# Edits to a two-helix minibinder against a DUF4325 domain protein from Leptospira

The target is a DUF4325 domain-containing protein from Leptospira; the name marks a family whose function is not established. The binder is a minibinder of 64 residues. Every structure and every verdict on binding here is a computer prediction, not a laboratory measurement.

Target sequence: MTFKIFDHIGKSGLDSDKAVRFINEVVVPNSITSEEKIVLDFFGIHNVNSSFVNALFLNLFVKFGSEIVSNRLKVINCRSNIADIVEAGIDYSFERSKELIAT

Starting design: MSREARDAFDYLKYHIRRLGRGEVERPRVERLLAILSREYFAAGGDPEKFQEIERLYREALRAS

Computed backbone of the complex, before any changes:
């Protein structure tokens, strides 16, 4: 299932609380009982910060488990100016989620 | 320090450590450093604390 981040966030992902609400209120309810790919569509997103990206992906990984990274998660349509921070955020949040689970 | 500054700091530290282990290419980390240092200081990050990032980066370059 494809989730258009722009429809919920607008052009700027700068507010981590909005990222948490998007995951918990939109992505989780529509994906938790499914085996489909979770596709996050960054079309129209011009800017993000590390707090937004952390909140987005850390919440996703905690809710669905660490195997989502290799099996279900796809990210599409990242502008080149945000691609590095988004990809880095996935890697960081995956490692962070493993630390939280391994208590 | 603000949450935004802490997040930027932790991102950089994580990826600099990956650079030192050869898990990520130097030009990618240099782009992240430029982006996230700007984010760190815009969020009111402590310049003295940022010296740790610069030191870790130099160490990672020697290791990689």
């Amino acid at each position: 299932m494809t989730f258009k981040i722009f429809d919920h966030i607008g052009k700027s992902g700068l507010d981590s609380d909005k990222a948490v609400r998007f995951i918990n209120e939109v992505v989780v309810p529509n994906s938790i009982t499914s085996e489909e790919k979770i596709v996050l569509d960054f079309f129209g997103i011009h800017n993000v910060n590390s707090s937004f990206v952390n909140a987005l992906f850390l919440n996703l990984f905690v809710k669905f488990g660490s195997e989502i990274v290799s099996n279900r998660l796809k990210v599409i349509n990242c502008r080149s100016n945000i691609a590095d921070i988004v990809e880095a955020g996935i890697d960081y949040s995956f490692e962070r989620s493993k630390e939280l689970i391994a208590t | 320090m603000s949450r935004e500054a802490r997040d930027a700091f932790d991102y950089l530290k994580y990826h600099i450590r990956r650079l030192g282990r050869g898990e990520v290419e130097r030009p990618r980390v240099e782009r992240l450093l430029a982006i996230l240092s700007r984010e760190y200081f815009a969020a009111g990050g402590d310049p003295e604390k940022f010296q740790e990032i610069e030191r870790l980066y130099r160490e990672a370059l020697r290791a990689s």

The site on the target is mostly helical. It combines small or polar residues (Ser16, Ser50, Ser51, Asn54, Ala88, Gly89), acidic ones (Asp17, Asp84, Glu87, Asp91, Glu95) and two larger nonpolar or aromatic ones (Ile85, Tyr92), with Asn49 on a neighbouring loop. The binder meets it with two helices: helix 1 supplies positions 3 to 18 of the interface, and helix 2 supplies positions 28 to 39. Each edit is made on the best design so far, called the template, and is kept only if the prediction improves.

## 1. Trial 1: R3K

The first edit is at the start of binder helix 1, where Arg3 hydrogen-bonds to target Ser16. Lysine keeps the positive charge on a different head group.

After R3K, the predicted affinity for the target is the same, and the template keeps Arg3. Lys3 only comes near Ser16 and Ser51, without a firm contact to either. The hydrogen bond to Ser16 therefore seems to add little to the prediction, perhaps because it sits at the edge of the interface.

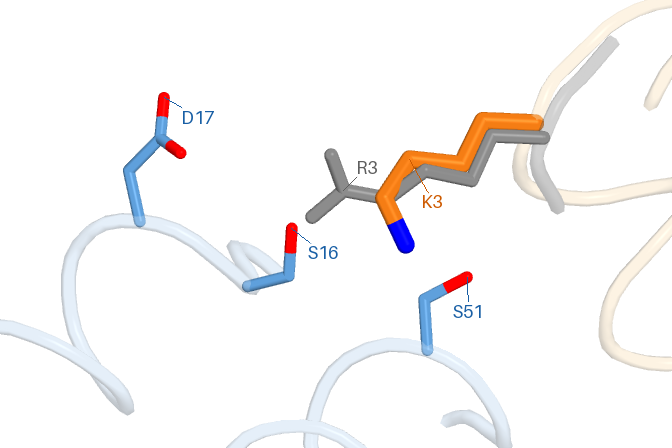
Close-up of R3K, with the old side chain in gray, the new one in orange and target residues Ser16, Asp17 and Ser51 in blue. Dashes in these pictures mark polar contacts in a single prediction; the text follows the consensus of the predictions, so the two can differ.

## 2. Trial 2: D7Y

Binder Asp7, also on helix 1, lies against target Ser50 and Ser51 and hydrogen-bonds to Ser51. The edit replaces a small acid with a large aromatic residue.

If we introduce D7Y, what the model leads us to expect is steady binding, so Asp7 stays in the template. Tyr7 still covers both serines, reaches Asn54 as well, and hydrogen-bonds there instead of to Ser51. One polar contact is exchanged for another, which may be why the extra size brings no predicted gain.

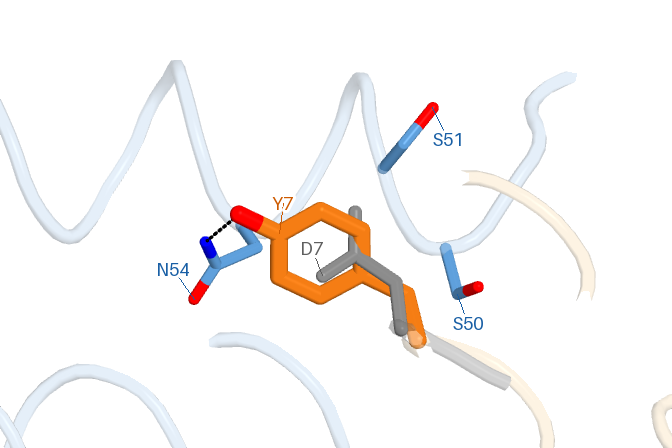
Close-up of D7Y with target residues Ser50, Ser51 and Asn54.

## 3. Trial 3: R28D

Binder Arg28, on helix 2, lies along target Glu87 and forms a salt bridge with it. The edit reverses the charge.

Once R28D is made, the modelled interaction with the target is preserved as in the template, which remains unchanged. Asp28 has no lasting contact with the target. Elsewhere, binder Tyr11 gains a hydrogen bond to the backbone of Gly89, while Leu36 loses its contact with Ile85. An acid facing Glu87 should be unfavorable, so the level result suggests that the original salt bridge contributes little to the prediction.

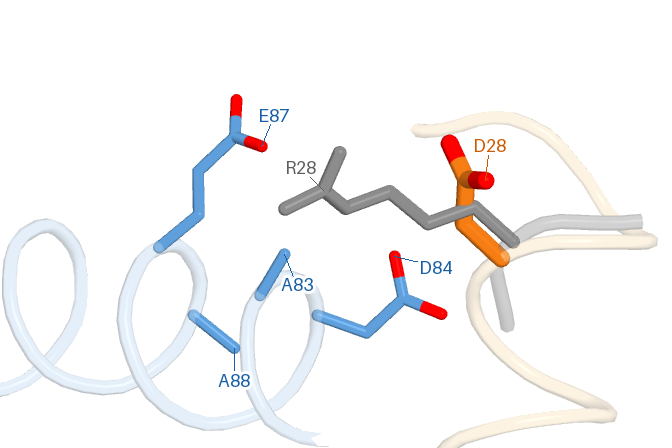
Close-up of R28D with target residues Ala83, Asp84, Glu87 and Ala88.

## 4. Trial 4: L36Y

Binder Leu36, further along helix 2, makes a nonpolar contact with target Ile85. The edit puts a larger aromatic ring in its place.

After L36Y, the computed affinity for the target is the same, and Leu36 is retained. Tyr36 keeps the contact with Ile85 and adds one with Ser50. Since Ser50 is small and polar, it probably offers the ring little in return.

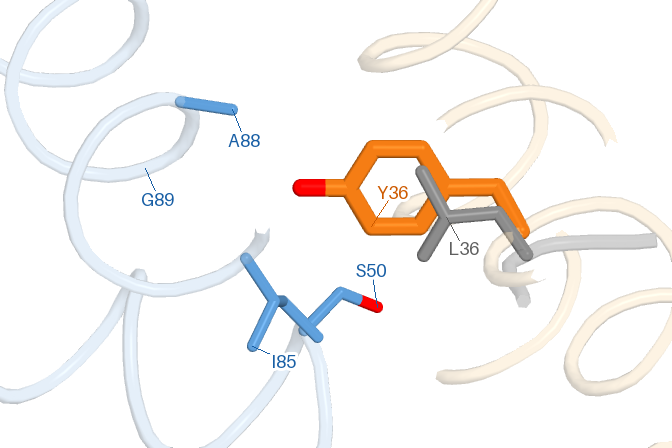
Close-up of L36Y with target residues Ser50, Ile85, Ala88 and Gly89.

## 5. Trial 5: E4L

Binder Glu4, near the start of helix 1, sits close to target Asn49, Ser50 and Ser51 but holds none of them firmly. The edit exchanges its charge for a nonpolar side chain.

If we introduce E4L, what we should see, by prediction, is steady binding; the template still has Glu4. Leu4 now rests against Asn49. Tyr11 gains a hydrogen bond to the backbone of Gly89, and the backbone of binder Ala8 loses its hydrogen bond to Ser50. A nonpolar side chain is a poor match for polar Asn49, which may explain why the new contact does not help.

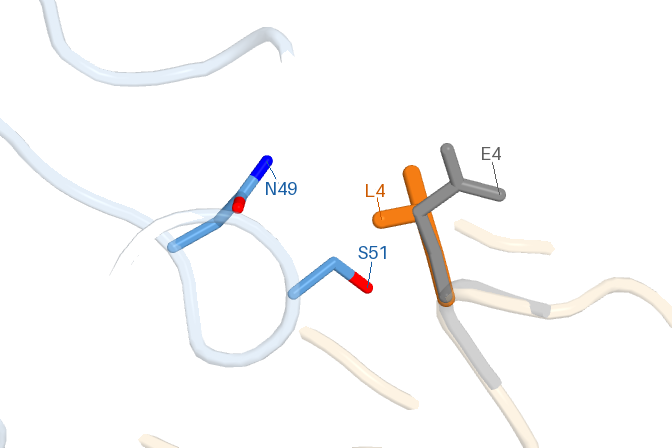
Close-up of E4L with target residues Asn49 and Ser51.

## 6. Trial 6: Y14F

Binder Tyr14, midway along helix 1, lies against target Tyr92 and Glu95. The edit removes only the hydroxyl group and leaves the ring.

Once Y14F is made, the predicted interaction with the target is strengthened, and Phe14 joins the template. The ring keeps Tyr92 and Glu95 and now also touches Asp91. The hydroxyl had no hydrogen bond to the target, so removing it probably spares a polar group from being buried without a partner.

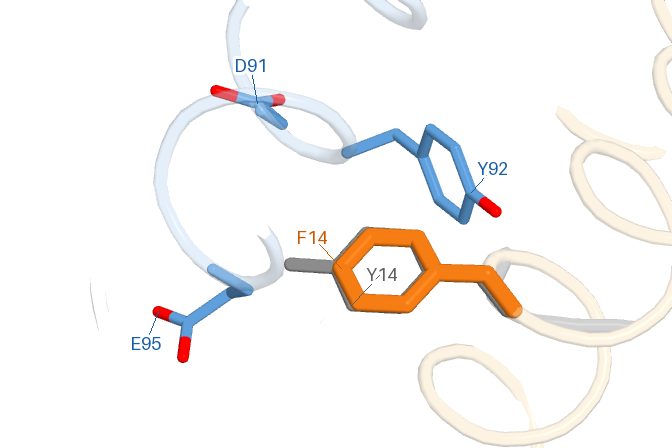
Close-up of Y14F with target residues Asp91, Tyr92 and Glu95.

## 7. Trial 7: R28Y

This edit returns to binder position 28, where Arg28 has its salt bridge with target Glu87. Tyrosine gives up the charge for an aromatic ring with a polar end.

After R28Y, the expected affinity for the target is higher, and Tyr28 is carried forward beside Phe14. Tyr28 lies against Asp84 and Glu87 and hydrogen-bonds to the backbone of Ala88. A side chain that offers both a broad surface and a hydrogen bond appears to suit this spot better than charge alone.

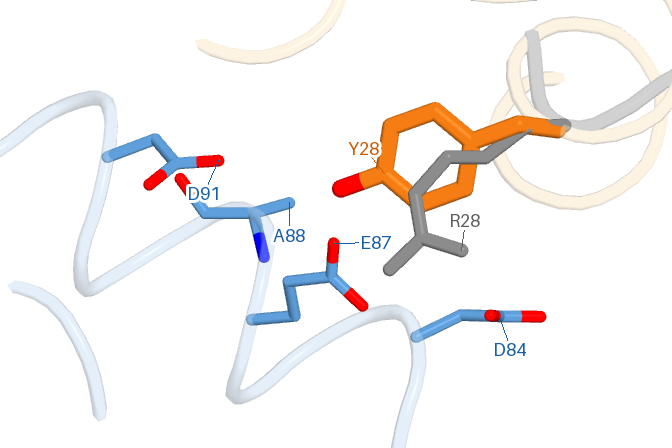
Close-up of R28Y with target residues Asp84, Glu87, Ala88 and Asp91.

## 8. Trial 8: E39D

Binder Glu39, towards the end of the helix 2 contact surface, touches target Asn49 and Ser50. It also hydrogen-bonds to Ser50, through both that residue's side chain and its backbone. Aspartate has the same charge on a shorter side chain.

If we introduce E39D, what the model leads us to expect is looser binding, so Glu39 stays. Asp39 only skirts Val48, Asn49 and Ile85, and both hydrogen bonds to Ser50 are gone. With the charge unchanged, the lost length is the likely reason.

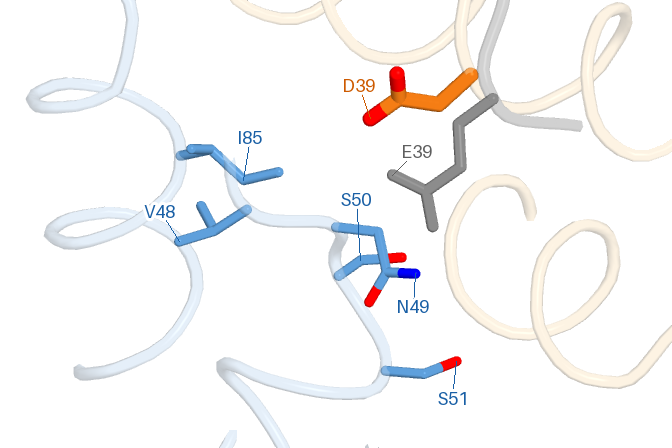
Close-up of E39D with target residues Val48, Asn49, Ser50, Ser51 and Ile85.

## 9. Trial 9: R31K

Binder Arg31, on helix 2, lies against target Asp84 and forms a salt bridge with it. Lysine again keeps the positive charge.

Once R31K is made, the modelled interaction with the target is undermined, and the template keeps Arg31. Lys31 is left with only a loose approach to Asp84. Tyr28 also loses its contacts with Asp84 and Glu87 and its hydrogen bond to the backbone of Ala88. Positive charge alone does not seem to be enough here, though the share due to the disturbed Tyr28 cannot be separated.

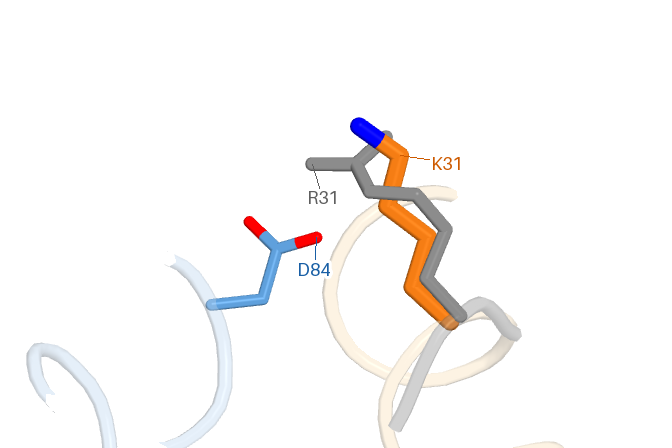
Close-up of R31K with target residue Asp84.

## 10. Trial 10: L36V

The edit is at binder Leu36, which still rests on target Ile85. Valine is also nonpolar, but it is smaller and branches right beside the backbone.

After L36V, the predicted affinity for the target is much lower, and Leu36 is retained. The model does not settle on a trustworthy arrangement of the complex, so there are no new contacts to interpret. Either the smaller size or the different shape could be responsible.

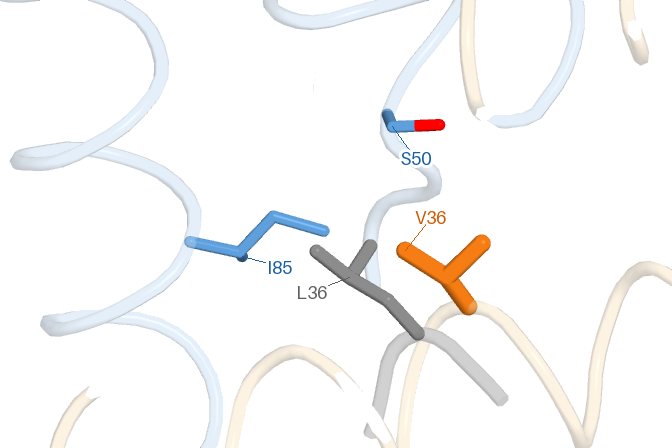
Close-up of L36V with target residues Ser50 and Ile85.

## 11. Trial 11: F14W

Binder Phe14 now touches target Asp91, Tyr92 and Glu95. Tryptophan is a larger aromatic residue.

If we introduce F14W, what we should see, by prediction, is far looser binding, so the template keeps Phe14. Trp14 still meets Tyr92 and Glu95 but no longer Asp91. That one lost contact hardly accounts for so large a drop; the added bulk may fit poorly in this template.

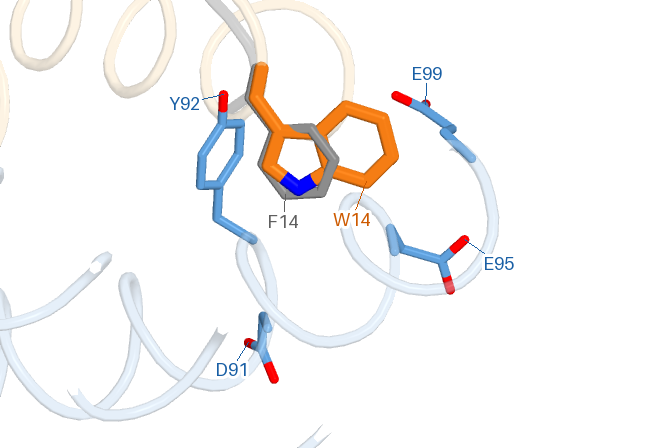
Close-up of F14W with target residues Asp91, Tyr92, Glu95 and Glu99.

## 12. Trial 12: L36I

Binder Leu36 and its contact with target Ile85 are edited once more. Isoleucine has the same number of atoms as leucine, but branches next to the backbone, as valine does.

Once L36I is made, the computed interaction with the target is severely undermined, and Leu36 stays. Again the model gives no dependable placement of the binder. Smaller size cannot be the explanation this time, so the shape that isoleucine shares with valine is the likelier one, although no contacts are available to confirm it.

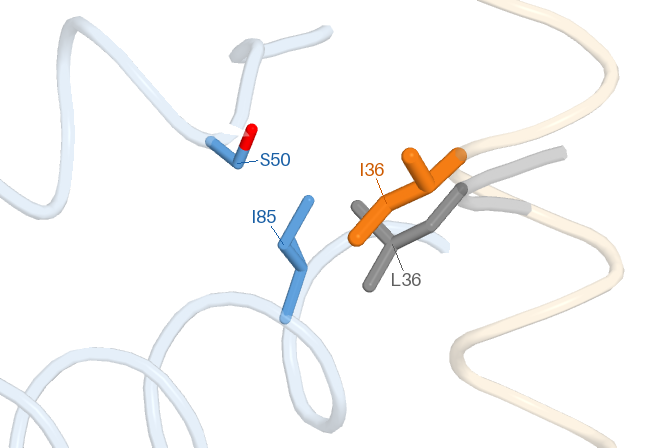
Close-up of L36I with target residues Ser50 and Ile85.

## 13. Trial 13: F14Y

This edit restores the hydroxyl at binder position 14, where Phe14 touches target Asp91, Tyr92 and Glu95. Tyr28 is present in the template this time.

After F14Y, the expected affinity for the target is lower, and Phe14 remains. Tyr14 touches the same three residues and gains no hydrogen bond, while Tyr28 loses its contact with Asp84. This agrees with the earlier comparison at this position: the hydroxyl appears to be a polar group without a partner.

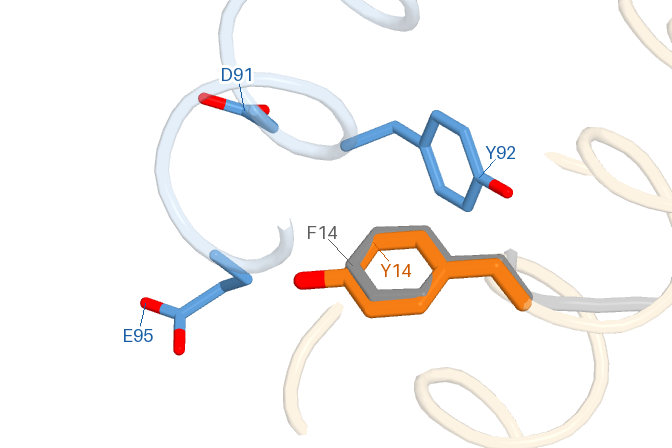
Close-up of F14Y with target residues Asp91, Tyr92 and Glu95.

## 14. Trial 14: R31Y

Binder Arg31 holds target Asp84 through a salt bridge and close contact. Tyrosine removes the positive charge and substitutes a ring.

If we introduce R31Y, what the model leads us to expect is far looser binding, so Arg31 stays in the template. No reliable arrangement of the complex emerges, and the new contacts cannot be read. Losing the charge opposite acidic Asp84 is the plausible cause.

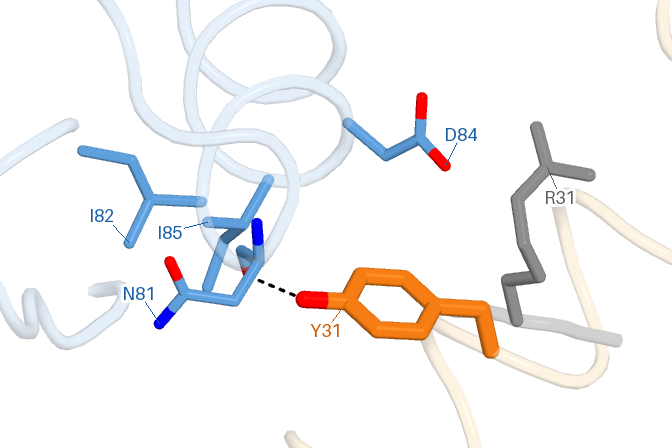
Close-up of R31Y with target residues Asn81, Ile82, Asp84 and Ile85.

## 15. Trial 15: Y11V

Binder Tyr11, near the middle of helix 1, lies against target Ser50, Asn54, Ala88, Gly89 and Tyr92. It also hydrogen-bonds to Asn54 and to the backbone of Ser50. The edit puts a small nonpolar residue in its place.

Once Y11V is made, the predicted interaction with the target is greatly strengthened, and Val11 enters the template with Phe14 and Tyr28. Val11 touches only Ala88 and Tyr92. The backbone hydrogen bond from Ala8 to Ser50 is lost, as is Tyr28's contact with Asp84. The contact list shrinks, so it does not explain the gain; perhaps a small nonpolar side chain simply fits better beside Ala88 and Tyr92.

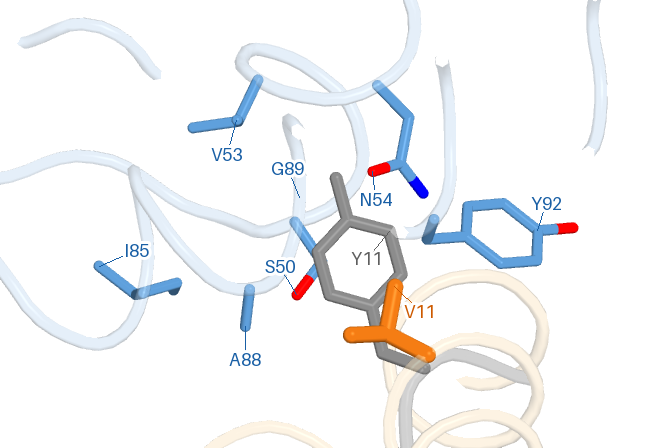
Close-up of Y11V with target residues Ser50, Val53, Asn54, Ile85, Ala88, Gly89 and Tyr92.

## 16. Trial 16: F14W

Tryptophan is placed at binder position 14 again, now with Val11 in the template. Phe14 touches target Asp91, Tyr92 and Glu95.

After F14W, the modelled affinity for the target is the same, and Phe14 is kept. Trp14 now touches all three residues. The smaller Val11 may leave more room for the larger ring, but the contacts do not prove it.

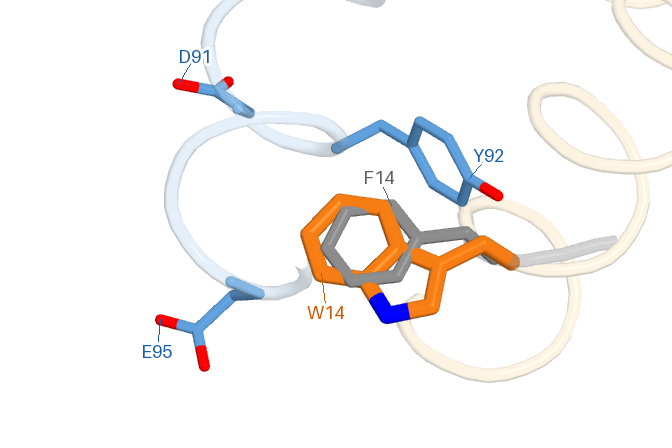
Close-up of F14W with target residues Asp91, Tyr92 and Glu95.

## Final design

The best design carries Y11V, Y14F and R28Y, and is predicted to bind far better than the starting design.

Final design: MSREARDAFDVLKFHIRRLGRGEVERPYVERLLAILSREYFAAGGDPEKFQEIERLYREALRAS

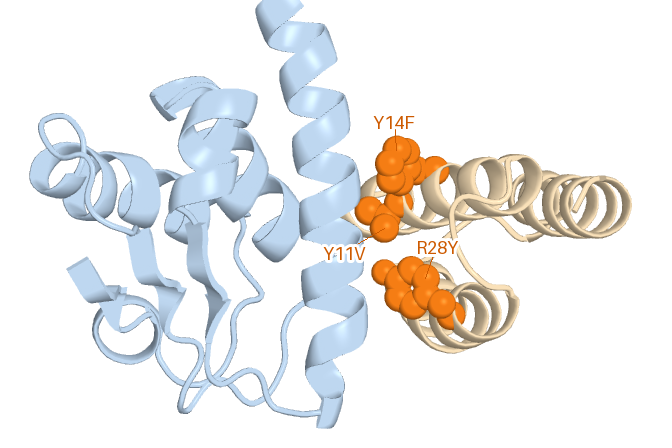
The whole final complex, with the target in pale blue, the binder in pale orange and the side chains that differ from the start as orange spheres.

## What this target wants from a binder

On helix 1, the predictions favor a small nonpolar residue at position 11, against target Ala88 and Tyr92, and a flat aromatic one at position 14, against Asp91, Tyr92 and Glu95. Phenylalanine does better than tyrosine there in both comparisons, while tryptophan is acceptable only alongside Val11.

On helix 2, they favor tyrosine at position 28, where it meets Glu87 and the backbone of Ala88; arginine's salt bridge is no substitute. Position 31 calls for arginine opposite Asp84, since neither lysine nor tyrosine replaces it. Position 39 needs glutamate's length to reach Ser50. Position 36 suits leucine against Ile85. Tyrosine matches it in the starting design, but valine and isoleucine, tried later, are best avoided.

Positions 3, 4 and 7 tolerate the single changes tried, at least in the starting design. His15, Arg18 and Leu32 also touch the target in the final model, at Ala88, Asp91, and Asp84 with Ala88, but they are never edited, so their importance remains open. More broadly, the predictions favor well-matched side chains over a longer list of contacts, and they caution against polar groups left without a partner.